The starting design was a 65-residue minibinder with three helices and a C-terminal tail, modelled against the anaerobic ribonucleoside-triphosphate reductase-activating protein from Bacillota. Every structure and binding effect described here was computed, and none was measured.

Target sequence: MKVMNIIHDSIVDGEGLRTVVFLAGCPHMCEGCHNKQSWNINNGFDMTIDEVFEEIMTNPLTNVTYSGGEPLLHTAELIELSKKIKRNSEKDIWLYSGYTYEQILNNDKHSALLEYCDVLVDGPFEIKKRDLTLLYRGSSNQRIIKLS

Starting binder: SKRLKKRIIFAISAAFAHADEGYTYDEILNMVIDEFPDFPDDEIEGYLDYFLMLYEQQKDRRGLH

This is the structural model for those sequences.
Amino acid sequence: MKVMNIIHDSIVDGEGLRTVVFLAGCPHMCEGCHNKQSWNINNGFDMTIDEVFEEIMTNPLTNVTYSGGEPLLHTAELIELSKKIKRNSEKDIWLYSGYTYEQILNNDKHSALLEYCDVLVDGPFEIKKRDLTLLYRGSSNQRIIKLS
Amino acid sequence: SKRLKKRIIFAISAAFAHADEGYTYDEILNMVIDEFPDFPDDEIEGYLDYFLMLYEQQKDRRGLH
């Protein structure tokens, strides 16, 4: 899978302390996007599922967030990664997506990932709805949806 | 005790989520100490100090989603 970066100890990408996997590629190209480098999937570097899993497991105190560009470009790999995480830890999984929950549910390829995620943060960033007071999202159209 | 450490970190994270309500360092520290009375106070203090450092490092990235 194509990865922009993996960071540890984030307090801004979901509840608690997070290891964040920033996936490469994004079809949404939102106005005011803060990570335009992630739009081009070729700006990511190759990591295997096991390499990403091992990096996540180096930190026993974090839970996991999938973010970046659009994580749903990597759904097949993220399903296998999520299975490994859930089988080998109690880590929760937050998914950020520029698609809405309803759009994801209407796509069988994408909706299967939601079975392994604990929280979905849905919706594209909309600069006209930007609100700096929001926790874990950038604009008021985005939603925090508990999936379990 | 990794599970207990994760619970303490989560409690601190929740307190920071409400930091805009004007809680002081001592108020947050005492709230977490009271919730985990069998955990060493100085270690809780260390986690809170670490979260303050992370907050300062990451506050400009808050809301960039």
């Amino acid at each position: 899978m194509k990865v922009m970066n993996i960071i540890h100890d984030s307090i801004v990408d979901g509840e608690g302390l997070r290891t964040v996997v920033f996936l490469a590629g994004c079809p949404h190209m939102c106005e005011g996007c803060h990570n335009k480098q992630s739009w081009n999937i070729n700006n990511g570097f190759d990591m295997t599922i096991d390499e990403v899993f091992e990096e996540i497991m180096t930190n026993p105190l974090t839970n996991v967030t999938y973010s970046g560009g659009e994580p749903l470009l990597h759904t097949a790999e993220l399903i296998e990664l999520s299975k490994k995480i859930k089988r080998n830890s109690e880590k929760d999984i937050w998914l950020y997506s520029g698609y809405t929950y309803e759009q994801i549910l209407n796509n069988d390829k994408h909706s299967a990932l939601l079975e392994y995620c604990d929280v979905l943060v849905d919706g594209p960033f909309e600069i006209k709805k930007r609100d700096l007071t929001l926790l874990y999202r950038g604009s008021s159209n985005q939603r925090i949806i508990k999936l379990s | 005790s990794k599970r207990l450490k994760k619970r303490i970190i989560f409690a601190i994270s929740a307190a920071f989520a409400h930091a805009d309500e004007g809680y002081t360092y001592d108020e947050i520290l005492n709230m977490v100490i009271d919730e985990f009375p069998d955990f060493p106070d100085d270690e809780i203090e260390g986690y809170l100090d670490y979260f303050l450092m992370l907050y300062e490092q990451q506050k400009d990235r808050r809301g960039l989603h």

In binder helix 1, K2, R3 and K6 met the target's P60, E90, L61 and N63, while I9, F10 and S13 lay along its E15 to L17 stretch. In helix 3, F51, L54 and Y55 gathered around target I11, and Y50, Q58 and R61 made polar contacts between target D9 and D13. The tail placed L64 beside target H34 and H65 near target Y96 and R137. Each variant was made from the best design so far, called the reference, and compared with it.

## Variant 1: I9->F + L54->Q

I9 in helix 1 rested against target L17 and L61, and L54 in helix 3 against target D9 and I11. Together the edits were predicted to be strongly deleterious. F9 kept L17 but lost L61, which binder K5 now touched, and Q54 only grazed its partners. A bulky ring may have fitted poorly, or a polar amide may have been poor cover for I11; the pair could not separate these explanations.

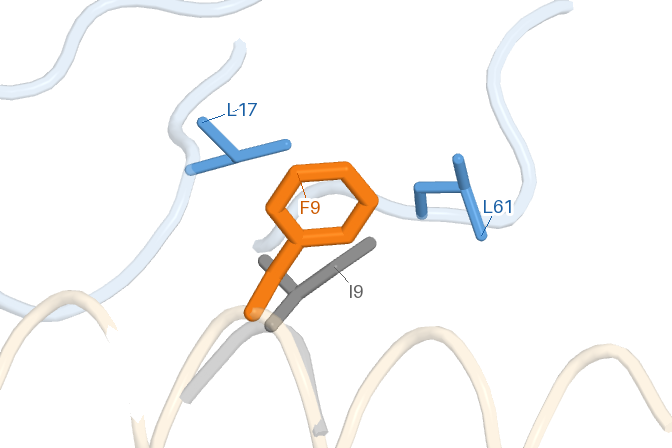
I9->F near target L17 and L61, with the old side chain gray, the new one orange and target residues blue. Each close-up shows one of several predicted models, with close polar atoms joined by dashes; some don't hold up in repeat predictions, and the text doesn't count them.

## Variant 2: G63->H

G63, in the tail, brushed target R137 and G138. Histidine here was predicted to be neutral. It lay against target L132 and hydrogen-bonded to its backbone, and binder R62 met target V12. Contacts from a mobile tail may have been worth little.

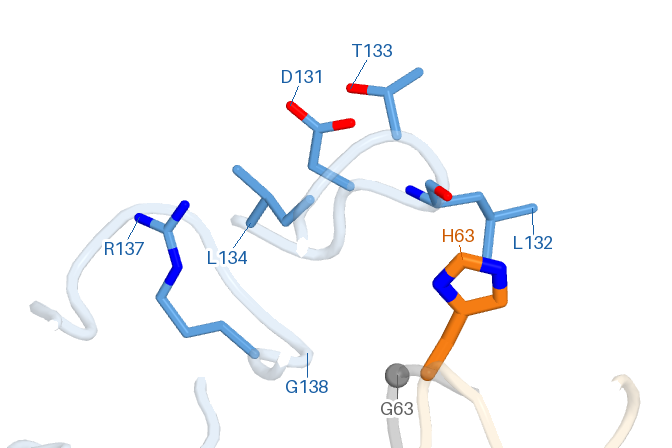
G63->H with target D131 to L134, R137 and G138.

## Variant 3: D49->N

D49 in helix 3 had no lasting contact with the target. Removing its charge was predicted to be neutral. N49 also stayed clear, which probably explains the indifference.

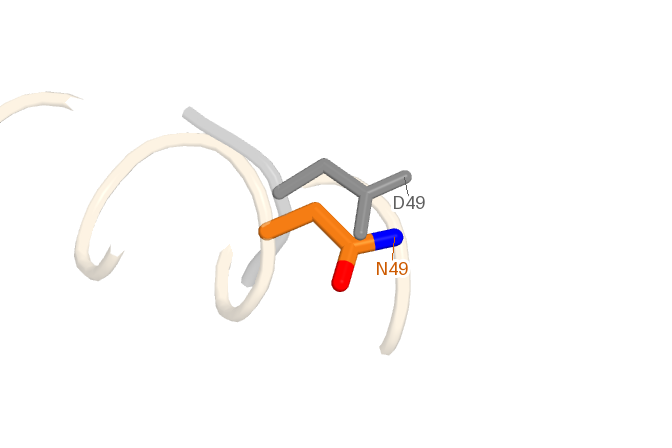
D49->N, with no target residue close enough to draw.

## Variant 4: I9->T + S13->M

I9 touched target L17 and L61, while S13, a turn further along helix 1, hydrogen-bonded to the backbone of target G16. This pair was predicted to be beneficial and became the reference.

T9 now sat against target E15 and G16, and M13 reached target L135. Binder I12 joined in at target I11 and G16. K5 took over the hydrogen bond to target N63 from K6, while K6 left L61 and K2 left P60. Helix 1 appeared to have settled differently, perhaps because a smaller residue at 9 let it approach the glycine-containing loop, but neither edit could be credited alone.

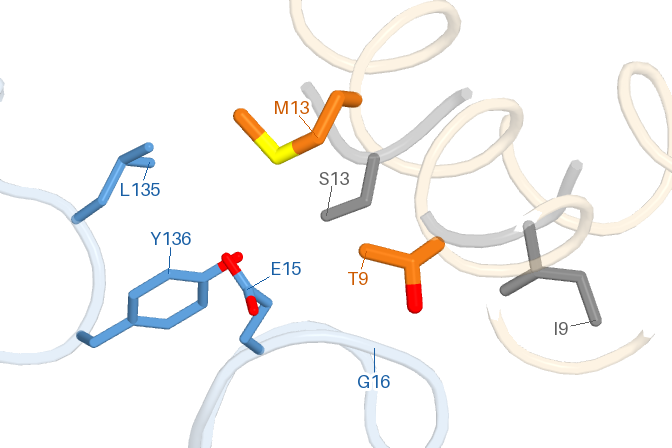
I9->T + S13->M with target E15, G16, L135 and Y136, the old binder overlaid on the new pose.

## Variant 5: H65->R

The terminal H65 hydrogen-bonded to target D13 and the backbones' neighbouring V12 carbonyl or amide, and through its own backbone to Q142, while lying against Y96 and R137. The edit was predicted to be neutral. R65 exchanged those partners for a salt bridge with target E70 and a hydrogen bond to the G69 backbone, so one polar anchorage may have replaced another.

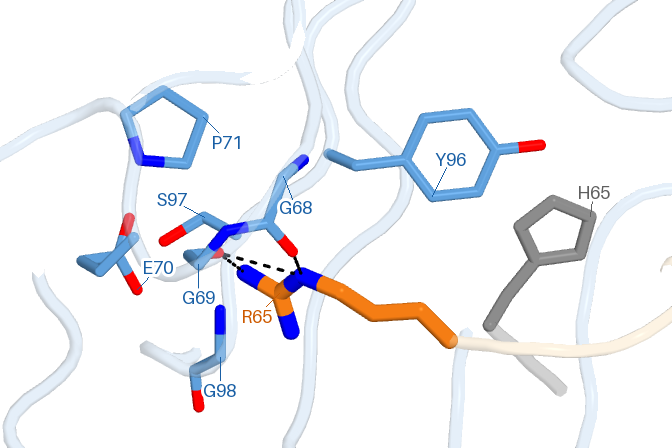
H65->R with target G68 to P71 and Y96 to G98.

## Variant 6: A15->V

A15 in helix 1 made no consistent target contact. Valine was predicted to be beneficial and was carried forward. V15 did not engage the target either, although binder Y55 regained its contact with target I11. A larger hydrophobic side chain may have adjusted how the binder's helices fitted together.

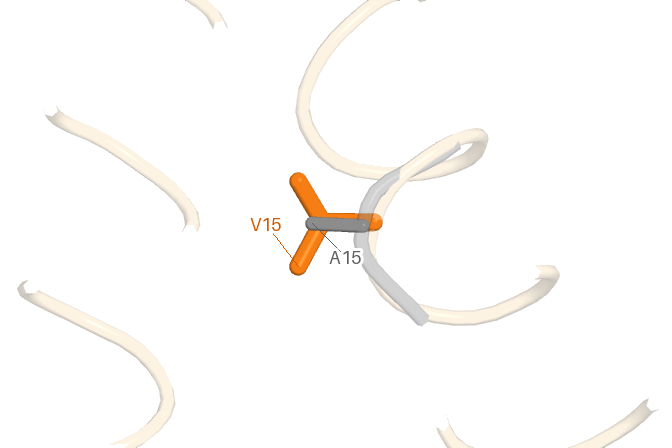
A15->V, with no target residue within drawing range.

## Variant 7: V32->I

V32 lay in helix 2, off the interface. The prediction for this conservative edit was neutral. I32 likewise stayed away from the target, and the extra carbon seemed easily accommodated.

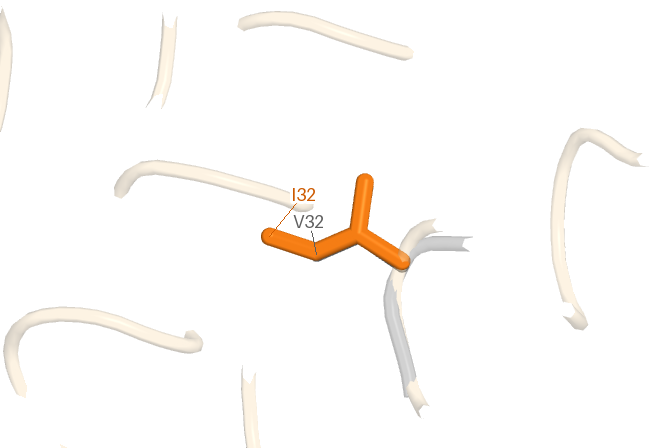
V32->I, with no target residue near enough to show.

## Variant 8: H18->Y

H18 in helix 1 had no regular partner on the target. Tyrosine was predicted to be strongly deleterious. Y18 found no partner either, yet T9 lost target E15 and G16, and I12 lost target I11. New contacts from binder M13, Q58 and R62 to target E15, I11 and L135, respectively, did not compensate. The larger ring may have disturbed the seating of helix 1 indirectly.

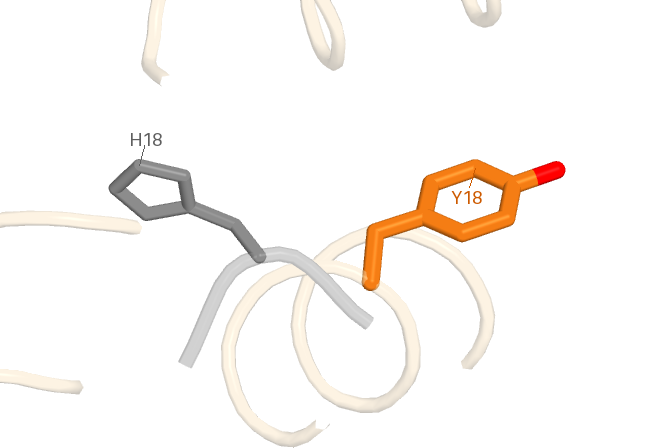
H18->Y, the old binder overlaid on the new pose, with no target residue close enough to draw.

## Variant 9: D49->N

This edit returned on the updated reference, where D49 still lay off the interface. It was again predicted to be neutral. N49 remained unengaged, and contacts appearing elsewhere, binder K5 with target L61 and M13 with target L135, brought no evident advantage.

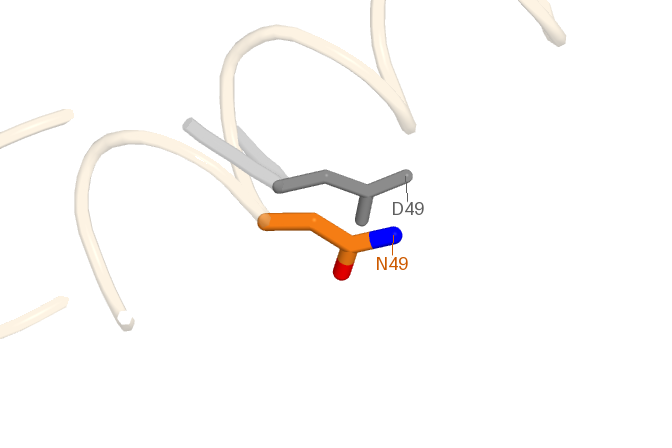
D49->N, with no target residue in range.

## Variant 10: I12->M

I12 in helix 1 nestled against target I11, G16 and L17. A strongly deleterious effect was predicted for methionine. M12 kept I11 and G16 but lost L17, while binder K5 came against target N63. Both residues are hydrophobic, so shape probably mattered: branched isoleucine may have filled this patch better than a slender, flexible chain.

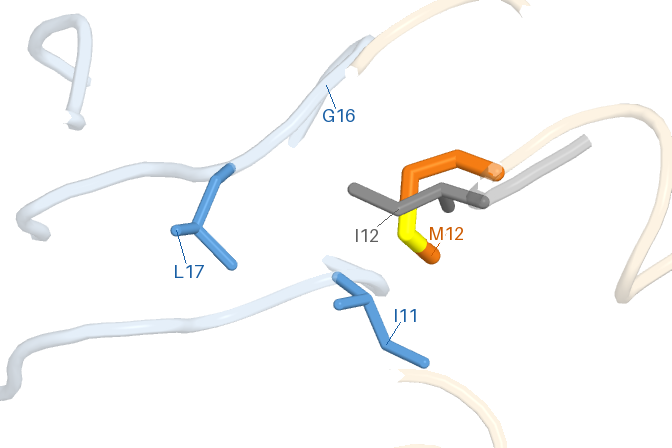
I12->M with target I11, G16 and L17.

## Variant 11: K2->H

K2, at the start of helix 1, only skimmed target E90. The edit was predicted to be neutral. H2 had no persistent contact, suggesting that the lysine's charge had contributed little.

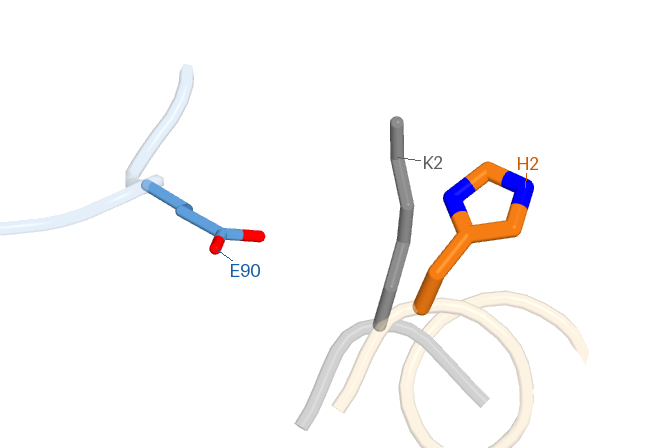
K2->H with target E90.

## Variant 12: Y55->P

Y55 in helix 3 leaned on target I11. Proline was predicted to be severely deleterious, and the variant could not be placed reliably on the target. Proline lacks the backbone NH that a helix needs, so it probably distorted helix 3 as well as removing the aromatic contact.

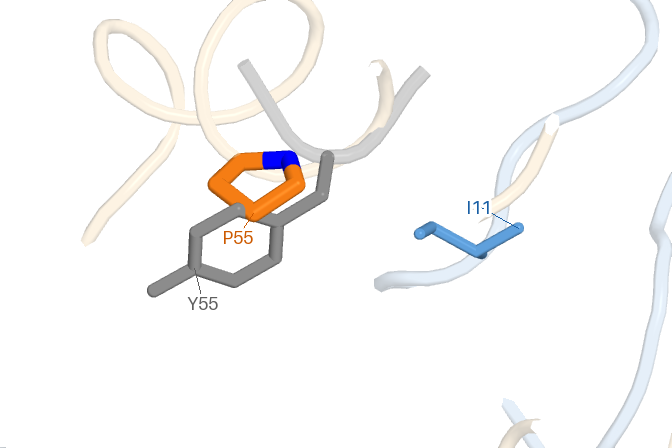
Y55->P with target I11, the variant overlaid on the earlier design's pose.

## Variant 13: R62->E

R62 in the tail lightly touched target V12 and L135. Reversing its charge was predicted to be neutral. E62 rested on V12, while binder Y55 lost target I11. With nonpolar neighbours here, the sign of the charge probably mattered little.

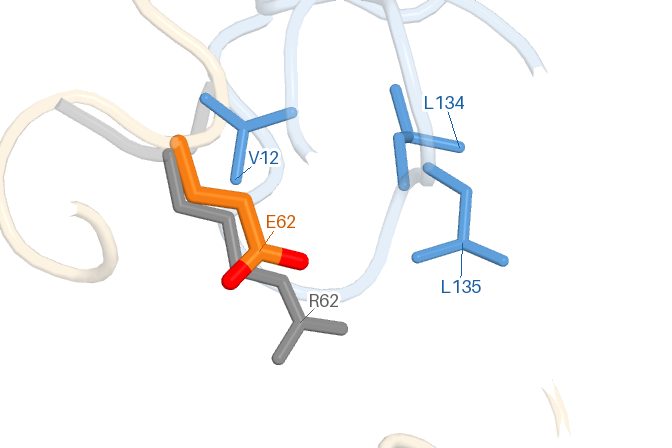
R62->E with target V12, L134 and L135.

## Variant 14: R7->L

R7 in helix 1 had no stable contact with the target. Leucine was predicted to be beneficial, and this variant became the reference. L7 made no such contact either, so the interface offered no explanation. Leucine might have supported the binder's own fold.

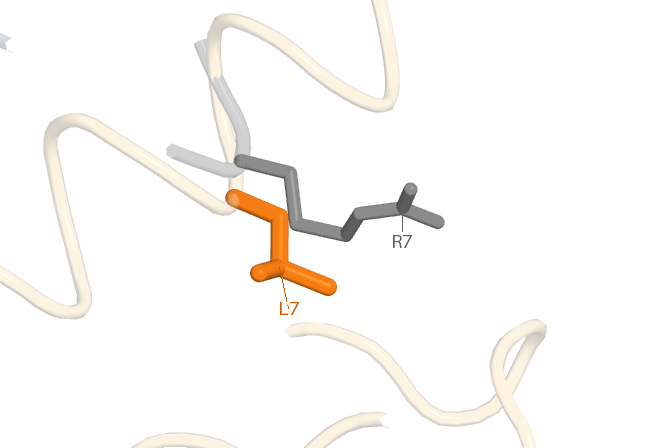
R7->L, with no target residue close enough to show.

## Variant 15: G63->W

G63 still made only glancing contact with target R137 and G138. Tryptophan was predicted to be neutral. Much as with histidine, its ring lay on target L132 and binder R62 met target V12. The position apparently had room for bulk without rewarding it.

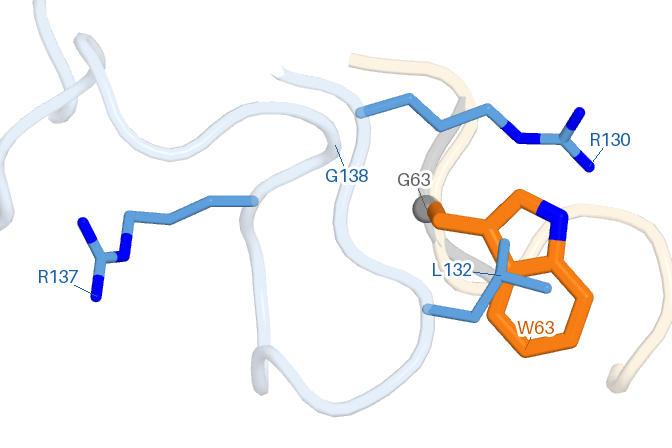
G63->W with target R130, L132, R137 and G138.

## Variant 16: M13->G + D38->E

M13 touched target L135, whereas D38, in a binder loop, was off the interface. The combination was predicted to be neutral. Neither new residue engaged the target, but binder I8 met target L17. The methionine contact thus seemed dispensable, although the new contact or E38 could have masked a loss.

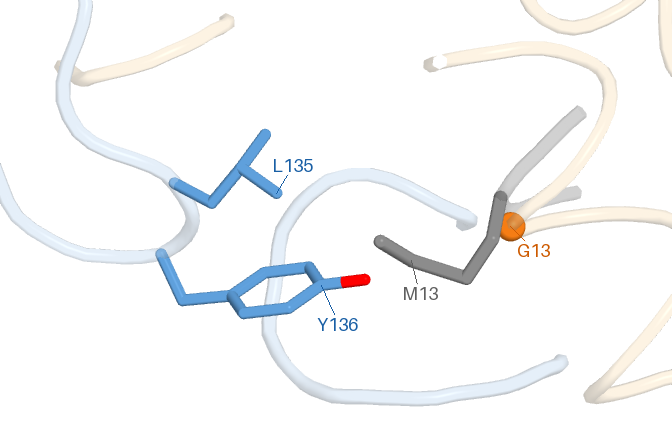
M13->G with target L135 and Y136.

## The final design

The best design was variant 14, carrying R7->L + I9->T + S13->M + A15->V. It was predicted to bind far better than the start, with a confidently modelled interface.

Final binder: SKRLKKLITFAIMAVFAHADEGYTYDEILNMVIDEFPDFPDDEIEGYLDYFLMLYEQQKDRRGLH

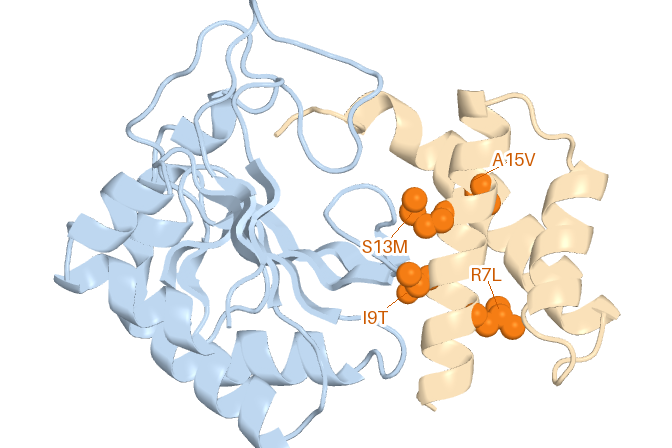
The final complex, with the target pale blue, the binder pale orange and side chains that differ from the start as orange spheres.

## What this target wants

The predictions favored a binder that gripped the target's D9 to L17 segment with two helices. In helix 1, they favored branched, hydrophobic I12 against target I11, G16 and L17, with small T9, introduced alongside M13, beside target E15 and G16. Binder L4, K5 and I8 covered target L61, and M13 and F16 covered target L135, though M13 appeared replaceable.

In helix 3, L54 and Y55 gave target I11 nonpolar cover. Y50 and Q58 supplied hydrogen bonds along target D9 to I11, and positively charged R61 paired with target D13; these polar residues were never edited, so their importance rested on modelled contacts alone. Away from the interface, hydrophobic L7 and V15 were favored, while tail positions 62, 63 and 65 accepted different chemistry without gain.

The predictions argued against methionine at 12, tyrosine at 18, proline at 55, and phenylalanine at 9 combined with glutamine at 54.